# Fitting a helical minibinder to an Anopheles RNA methyltransferase

The target was an RNA methyltransferase from Anopheles, or possibly one domain of it: MGESNEQVKHGNYHNYYKFRAEDSIRADILAQHLAALWRSCEPPAGAIHLLDVGCNSGQFTAKVRQIVQQVSKGTPAVCAVGLDIDQELCERGSAEFPDIEFISGNLLEITDREEVKPMDDPIERCMKARNINQFDVICCFSVLMYVHLNGGDAGLRRVLDYLCSKGKFLIIELQSWQKYRDQVRRLKRDAGETYPQYTGLQWRGNGGALEGCITSYVQSNGMELVAESAEKTEFDRQLIFFKNKRTI

The starting design was a 68-residue minibinder: MIKLTFDEVFELLKENFLKKYEEEFYEDVREELELDYGSDDEEDFKKYYAEQLYYVMKDWAEFHGLSF

Folding the sequences together gives this model.
Amino acid sequence: MGESNEQVKHGNYHNYYKFRAEDSIRADILAQHLAALWRSCEPPAGAIHLLDVGCNSGQFTAKVRQIVQQVSKGTPAVCAVGLDIDQELCERGSAEFPDIEFISGNLLEITDREEVKPMDDPIERCMKARNINQFDVICCFSVLMYVHLNGGDAGLRRVLDYLCSKGKFLIIELQSWQKYRDQVRRLKRDAGETYPQYTGLQWRGNGGALEGCITSYVQSNGMELVAESAEKTEFDRQLIFFKNKRTI
Amino acid sequence: MIKLTFDEVFELLKENFLKKYEEEFYEDVREELELDYGSDDEEDFKKYYAEQLYYVMKDWAEFHGLSF
């Protein structure tokens, strides 16, 4: 079964990433940096709430939950939520990981105030049900490129505003500008389509230029950059760690 | 993952992609060089084209369960 045009457009490839069954390098980087960052922090008073943006079918979401449990002082419960635009992947995740909540949703639509009322936001409903105002950790691993290509600079800014407002820690793995070019070519090759926003992107460029635009914007939203991994993940990308300045 | 040589992947890419899209690929690569690097130099283009071709080959190979 080949990928649909929508699967290619949003990077939801159901089968061809299965050869990367473990993501063990990313997991090690995450564990080491969280342990270091949290060494001087007080133990949590209650449960730790985790949101994994672009969770696919939840395999790495479950791993992040384990890591957060392992590096947190005491024995806090870790309540994980996975968000993915692909409903079928979310359904697979729910079946395999019944202790994790999976939400199917598109952050570009959720943050578009003209189309979605705040009360219709499934993440806000989840947070209300859990009686939280923020997640302790939000993860965005290799997903923001698809937000950016589909929503343009403005759409990415809306999504970053949203995530910065909802997380005490934000952990990002960014795709390089070369991956944007690769994805644009892939969409044209495999689906015959284009990203209308691509040629107009102002946040762009090699050599860290794109990444700098994104990280500077995140910091302008009340986040402090607290770590960048020297190591690269299996995807040849850094992990970048931010802490909300209002939550110390 | 099926391992091939560089030349084998290149021939597959040529048959499956470049024969149809080569002119467009050249135009895209020139436009990218000018836009992202501010260059219209032919030596810069040759180096950049080779680099972009490598990335296209790598992406195409990976998508089809191939390596080189």
């Amino acid at each position: 079964m080949g990928e649909s045009n929508e699967q290619v457009k949003h990077g939801n490839y159901h089968n061809y990433y299965k050869f990367r069954a473990e993501d063990s390098i990313r997991a090690d980087i995450l564990a080491q940096h969280l342990a270091a960052l949290w060494r001087s922090c007080e133990p949590p008073a209650g449960a730790i709430h985790l949101l994994d943006v672009g969770c696919n079918s939840g395999q790495f979401t479950a791993k992040v939950r384990q890591i957060v449990q392992q590096v947190s002082k005491g024995t806090p419960a870790v309540c994980a939520v996975g968000l993915d635009i692909d409903q079928e992947l979310c359904e697979r995740g729910s079946a395999e990981f019944p202790d994790i909540e999976f939400i199917s949703g598109n952050l570009l639509e959720i943050t578009d105030r003209e189309e979605v009322k705040p009360m219709d936001d499934p993440i806000e409903r989840c947070m209300k049900a859990r009686n939280i105002n923020q997640f302790d950790v939000i993860c965005c691993f290799s997903v923001l490129m698809y937000v950016h290509l589909n929503g343009g600079d403005a759409g990415l800014r809306r999504v970053l505003d949203y995530l910065c407002s909802k997380g005490k820690f934000l952990i990002i793995e960014l795709q390089s500008w070369q991956k944007y070019r690769d994805q644009v070519r892939r969409l044209k090759r495999d689906a015959g389509e284009t990203y209308p926003q691509y040629t107009g992107l102002q946040w762009r460029g090699n050599g860290g230029a794109l990444e700098g635009c994104i990280t500077s914007y995140v910091q302008s939203n009340g986040m402090e950059l607290v770590a960048e991994s020297a190591e690269k993940t299996e995807f040849d990308r850094q992990l970048i760690f931010f802490k909300n300045k209002r939550t110390i | 993952m099926i391992k091939l040589t560089f030349d084998e992947v290149f021939e597959l890419l040529k048959e499956n992609f470049l024969k149809k899209y080569e002119e467009e690929f050249y135009e895209d690569v020139r436009e990218e060089l000018e836009l992202d690097y501010g260059s219209d130099d032919e030596e810069d283009f040759k180096k950049y084209y080779a680099e972009q071709l490598y990335y296209v080959m790598k992406d195409w190979a990976e998508f089809h369960g191939l390596s080189f």

The site was a largely helical, strongly basic surface, with target Arg181, Arg185, Arg186, Lys188 and Arg189 close together and Arg204 on a nearby loop. The binder laid two helices across it, pairing carboxylates with the positive charges and resting aromatic rings among them. All structures and binding outcomes here were computed, not measured, and reflect how a structure prediction model rated each interface.

## 1. Tyr55→Leu

Binder Tyr55, on the second helix, lay against target Gln178. Predicted affinity after Tyr55→Leu fell far below that of the starting design, which remained the current lead. The variant could not be placed reliably on the target. Leucine is hydrophobic too, but it probably could not supply the reach and flat face of the ring.

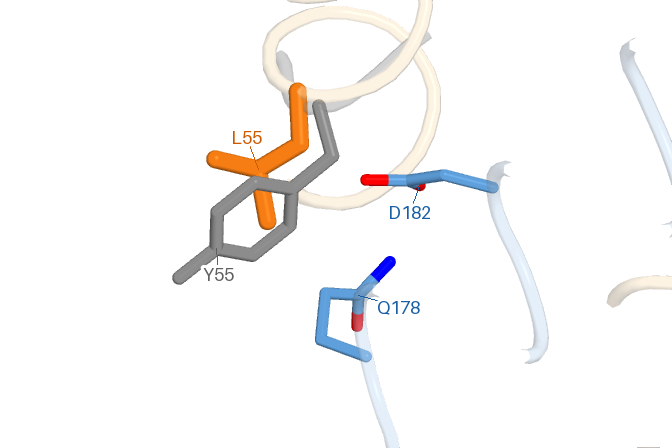
Tyr55→Leu, with the old side chain in gray, the new one in orange, and target Gln178 and Asp182 in blue. Dashes in these pictures mark polar contacts in a single prediction; only those that persist from model to model count as bonds in the text.

## 2. Tyr48→Gly

Earlier on the same helix, binder Tyr48 hydrogen-bonded to target Arg181. Tyr48→Gly was predicted to be a much weaker binder than the current lead, and no dependable binding mode emerged. Glycine removes the whole side chain and tends to loosen a helix, so the loss need not have come from the hydrogen bond.

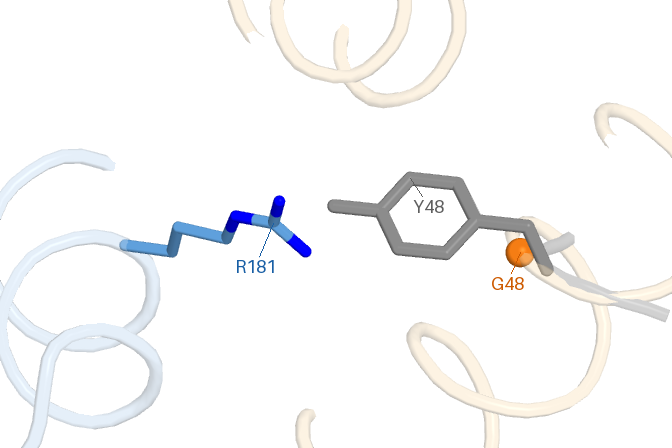
Tyr48→Gly beside target Arg181.

## 3. His64→Asn

Binder His64, late in the second helix, had no consistent partner on the target. With His64→Asn, predicted binding improved, and this variant became the current lead. Asn64 found no regular partner either, so the contacts did not explain the gain.

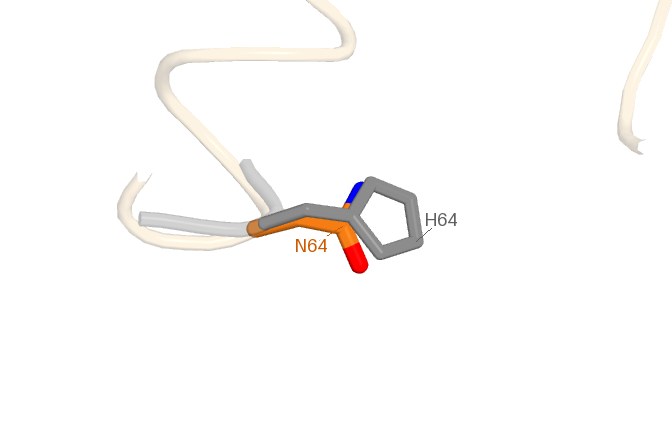
His64→Asn, with no target residue near enough to be drawn.

## 4. Gln52→Glu

Binder Gln52, on the second helix, hydrogen-bonded to target Gln178 and Arg185. Computed affinity after Gln52→Glu stood below that of the current lead, and the change was dropped.

Glu52 kept the bond to Gln178 and formed salt bridges with target Arg181 and Arg185, while binder Val56 and Asp59 gained packing. On the first helix, however, Phe17 and Phe25 came away from target Arg189 and Arg185, and Glu24 lost its salt bridge to target Lys188. The added charge may have drawn in the second helix at the expense of the first.

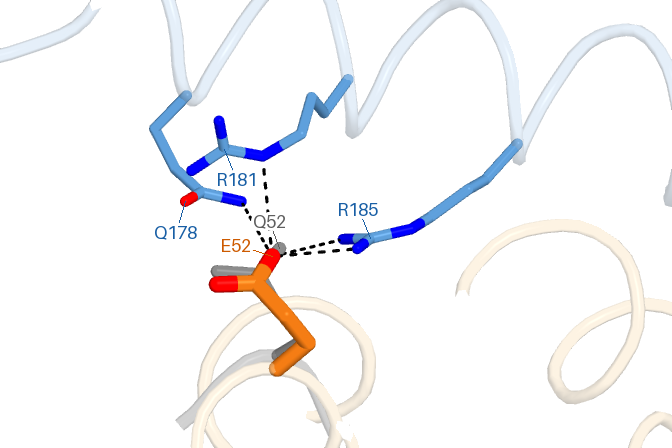
Gln52→Glu among target Gln178, Arg181 and Arg185.

## 5. Asp59→Leu

From the second helix, binder Asp59 formed salt bridges with target Arg186 and Arg189. Asp59→Leu was modelled as a far weaker binder than the current lead and was set aside. Its position on the target was uncertain. Leucine branches much as aspartate does but carries no charge, which pointed to the lost pairing with the arginines as the cause.

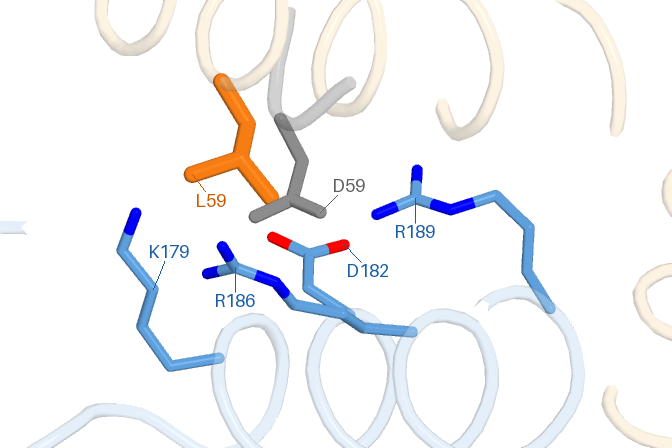
Asp59→Leu with target Lys179, Asp182, Arg186 and Arg189.

## 6. Glu32→Met + Trp60→Phe

Binder Glu32, on the first helix, formed salt bridges with target Arg181 and Arg185, while Trp60, on the second, rested against target Arg189. With Glu32→Met + Trp60→Phe, predicted binding weakened relative to the current lead, and neither change was kept.

Met32 still touched Arg181 and Phe60 still touched Arg189, but the salt bridges from position 32 were gone, and binder Asp28 now paired with Arg185. The lost charge, the smaller ring or both could have been responsible.

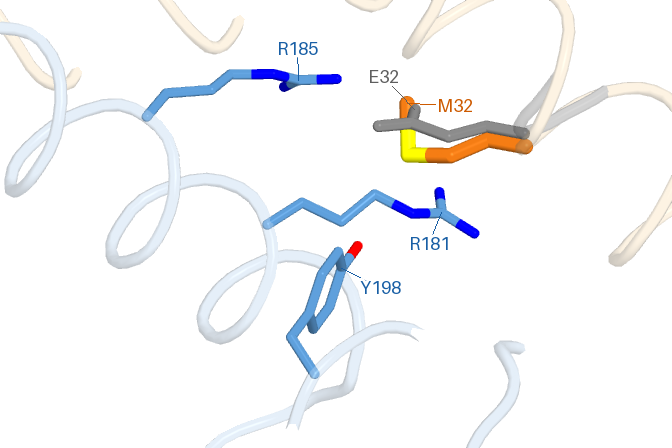
Glu32→Met near target Arg181, Arg185 and Tyr198.

## 7. Tyr55→Ile

This variant again replaced the binder ring that lay against target Gln178. Modelled affinity after Tyr55→Ile was lower than that of the current lead, so tyrosine stayed. There was no trustworthy arrangement to inspect. With leucine and isoleucine both falling short, the position seemed to need more than a greasy side chain.

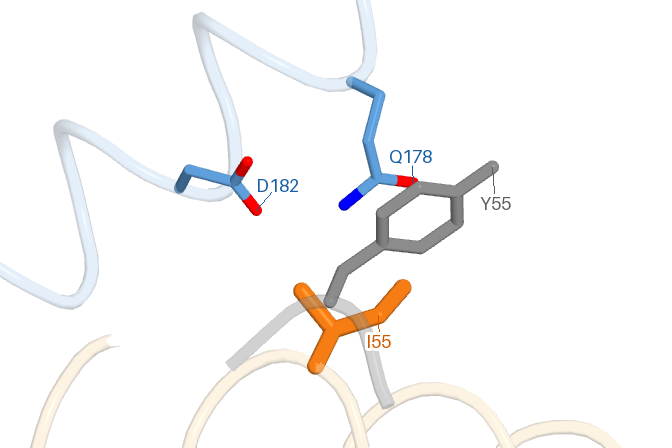
Tyr55→Ile beside target Gln178 and Asp182.

## 8. Glu32→Asp

Binder Glu32 leaned on target Arg181 and paired with the charges of both Arg181 and Arg185. The Glu32→Asp variant was predicted to bind more strongly and became the current lead.

Shorter by a methylene, Asp32 gave up the salt bridge to Arg181 but stayed against that residue, kept the bridge to Arg185 and gained a hydrogen bond to target Tyr198. Binder Leu35 now met target Thr199 and binder Asp59 met target Asp182, although Glu24 lost its bridge to target Lys188. The shorter acid probably let the binder sit more snugly without sacrificing its charge.

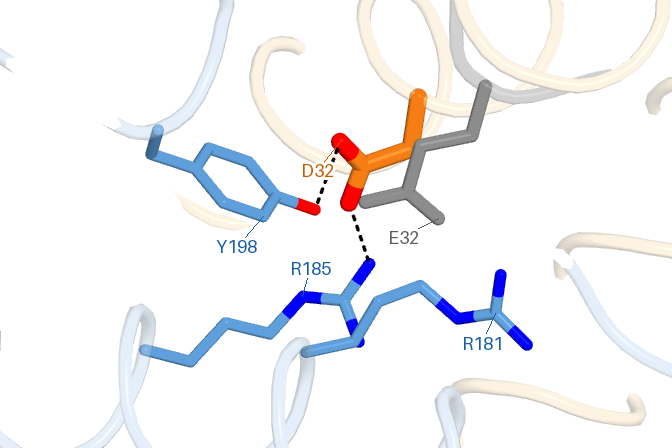
Glu32→Asp among target Arg181, Arg185 and Tyr198.

## 9. Tyr21→Glu

In the current lead, Tyr21 on the first helix lay against target Arg189. Tyr21→Glu weakened predicted binding and was not retained.

Glu21 made no lasting contact with the target. Binder Glu24 regained its bridge to target Lys188 and binder Glu62 hydrogen-bonded to target Tyr16, apparently without making up the loss. Arginine offers a broad packing surface as well as a charge, and from this position a ring seemed the better partner.

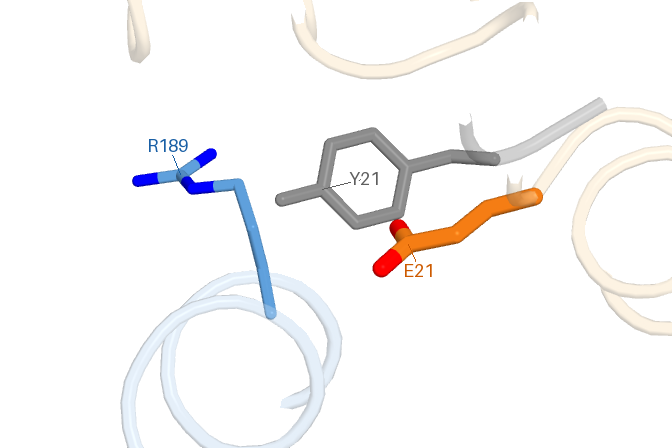
Tyr21→Glu beside target Arg189.

## 10. Leu35→Pro

Binder Leu35, late in the first helix, nestled against target Thr199 and Arg204. Expected affinity after Leu35→Pro stood far below that of the current lead, so leucine stayed. The complex was poorly defined. Proline lacks the backbone NH that a helix uses for hydrogen bonding, and it may have both removed packing and displaced the neighboring Asp36.

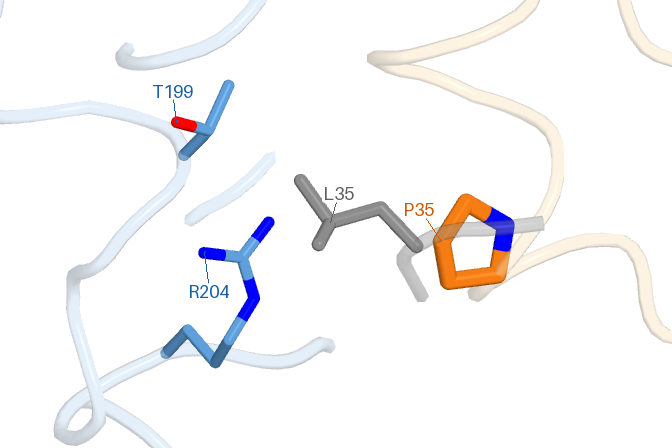
Leu35→Pro laid onto the earlier design's pose, with target Thr199 and Arg204.

## 11. Asp59→Trp

Binder Asp59 bridged target Arg186 and Arg189, but it also sat close to the like charge of target Asp182. Asp59→Trp was predicted to be a much poorer binder than the current lead and was discarded. It found no convincing seat on the target. As with leucine, losing the salt bridges probably outweighed any relief from repulsion, and the bulky indole may have added crowding.

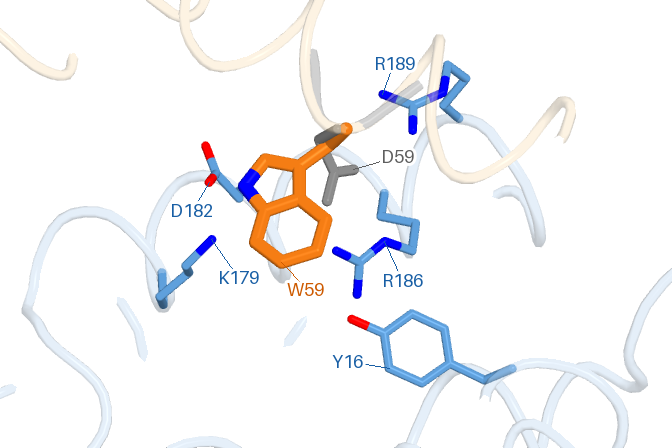
Asp59→Trp superimposed on the earlier design's pose, with target Tyr16, Lys179, Asp182, Arg186 and Arg189.

## 12. Tyr48→Phe

Tyr48→Phe removed only the hydroxyl from a binder residue that hydrogen-bonded to target Arg181. Predicted binding improved, and the variant became the current lead.

Phe48 rested against Arg181 without the hydrogen bond. Taken with the glycine result, this suggested that the ring was the useful part, and that the hydroxyl may not have repaid the cost of taking it out of water.

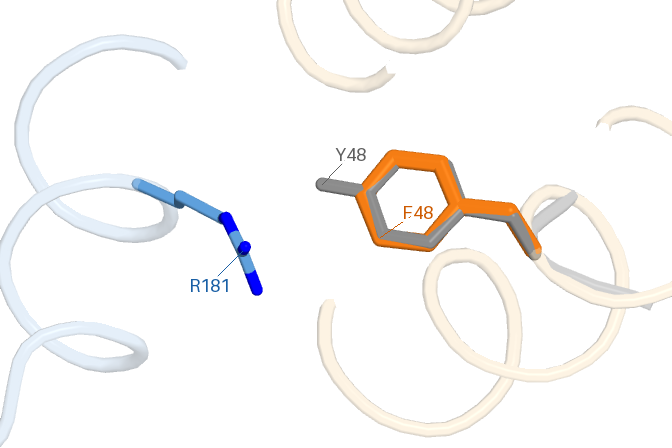
Tyr48→Phe beside target Arg181.

## 13. Asp36→Thr

Binder Asp36, on the first helix, touched and hydrogen-bonded to target Trp177 and formed salt bridges with target Arg181 and Arg204. Computed affinity after Asp36→Thr dropped far below that of the current lead, and the change was rejected. No reliable docking was obtained. Threonine can hydrogen-bond, but as a neutral residue it presumably could not hold the arginines.

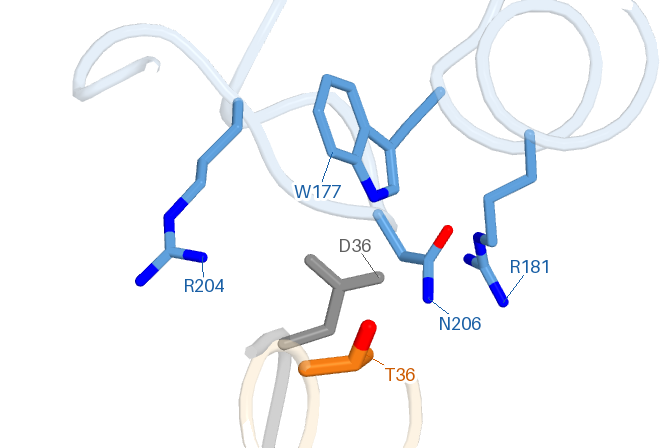
Asp36→Thr with target Trp177, Arg181, Arg204 and Asn206.

## 14. Asp36→Glu

Asp36→Glu lengthened the same binder acid, which sat among target Trp177, Arg181 and Arg204. The variant was predicted to bind about as well as the current lead and did not replace it.

Glu36 kept the contacts with Trp177 and the bridge to Arg181, but lost the bridge to Arg204. Charge therefore seemed to matter more here than exact length.

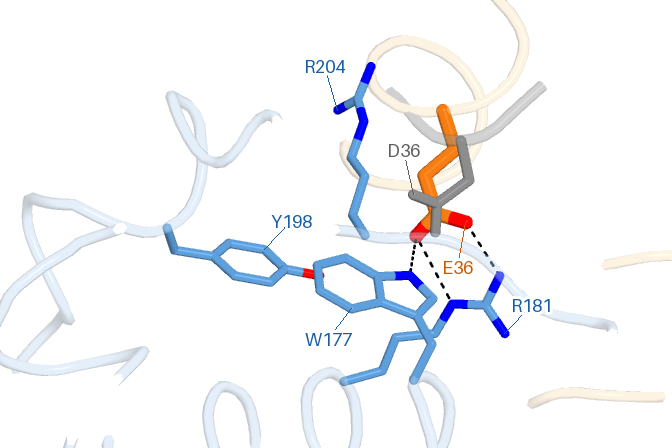
Asp36→Glu with target Trp177, Arg181, Tyr198 and Arg204.

## 15. Glu31→Ser

Binder Glu31, on the first helix, only grazed target Thr199. Glu31→Ser left predicted binding essentially unchanged, and the current lead kept its glutamate.

Ser31 had no persistent partner. Binder Asp32 gained packing against target Tyr198, while binder Tyr21, Asp28 and Asp59 lost some of theirs. Position 31 appeared too peripheral for its charge to count for much.

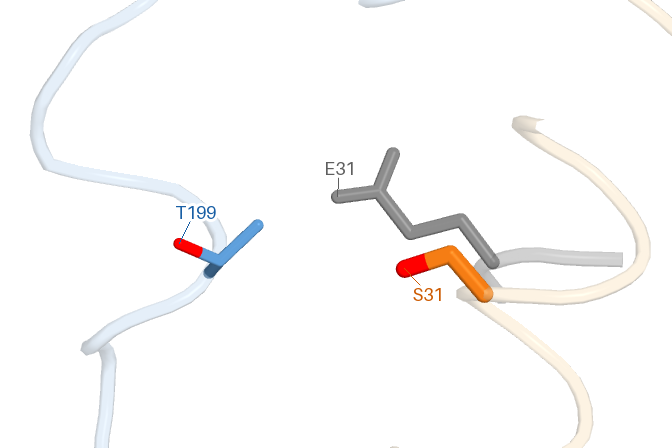
Glu31→Ser near target Thr199.

## 16. Asp32→Arg + Gln52→Ala

Binder Asp32 and Gln52 both engaged target Arg185, and they hydrogen-bonded to target Tyr198 and Gln178, respectively. Predicted affinity after Asp32→Arg + Gln52→Ala lay far below that of the current lead, and neither change went forward.

The binder's placement was too uncertain to read. Arg32 would have brought a positive charge toward the target's arginines, and Ala52 could not make the amide's hydrogen bonds. Either might have done the damage.

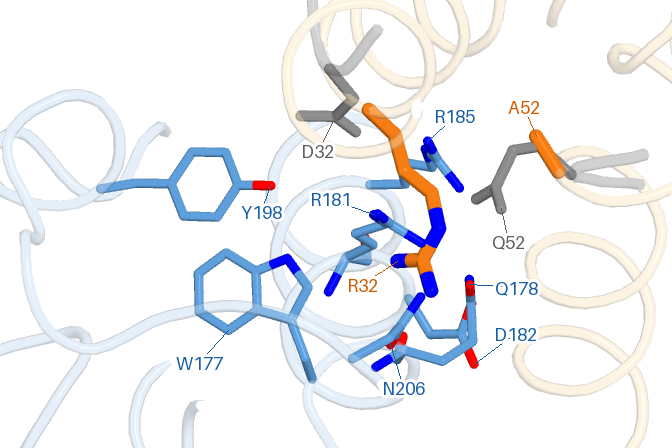
Asp32→Arg + Gln52→Ala laid onto the earlier design's pose, with target Trp177, Gln178, Arg181, Asp182, Arg185, Tyr198 and Asn206.

## 17. Phe17→Val + Phe63→His

Binder Phe17, on the first helix, touched target Arg189, and Phe63, on the second, lay against target Tyr13 and Arg186. Phe17→Val + Phe63→His was modelled as a stronger binder and became the current lead.

Val17 and His63 kept the same partners, while binder Asp28 lost its packing against target Arg185. The contacts offered no clear explanation, and the gain could not be assigned to either change alone.

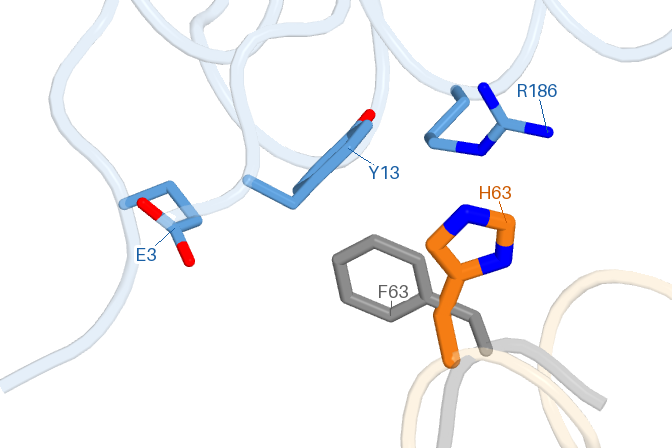
Phe63→His with target Glu3, Tyr13 and Arg186.

## The final design and what this target favors

The best design carried His64→Asn + Glu32→Asp + Tyr48→Phe + Phe17→Val + Phe63→His. It was predicted to bind far better than the start, with a confidently modelled interface.

Its sequence was: MIKLTFDEVFELLKENVLKKYEEEFYEDVREDLELDYGSDDEEDFKKFYAEQLYYVMKDWAEHNGLSF

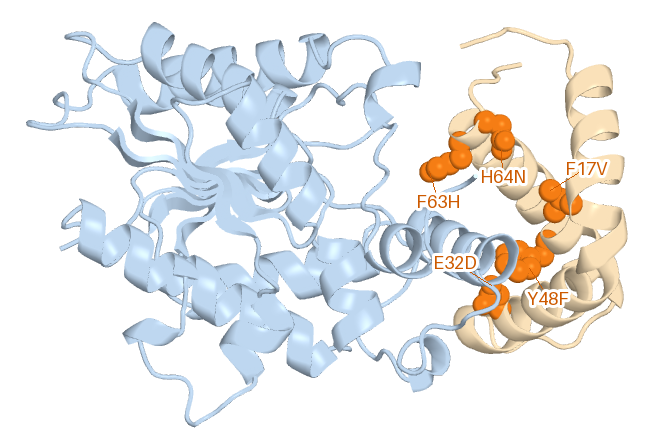
The final complex, with the target in pale blue, the binder in pale orange and the side chains that differ from the start as orange spheres.

The predictions favored carboxylates at binder positions 32, 36 and 59, facing the target's arginines. Aspartate outdid glutamate at 32, either acid served at 36, and aspartate at 59 was far preferable to leucine or tryptophan. Extra acid was not automatically useful on this basic surface: glutamate did worse than the hydrogen-bonding glutamine at 52 and the tyrosine at 21.

Around those charges, the predictions favored rings, with binder Phe48 against target Arg181, Tyr55 against target Gln178 and Tyr21 against target Arg189. Binder Trp60 also covered Arg189, though it was never changed alone, and Val17 and His63 were supported only as a pair. Asparagine was preferred to histidine at 64 for no visible reason, and position 31 tolerated serine.

On this computed evidence, the things to avoid were neutral or positive side chains in place of the three central acids, leucine or isoleucine at 55, and helix-disrupting residues at packing positions, such as proline at 35 or glycine at 48.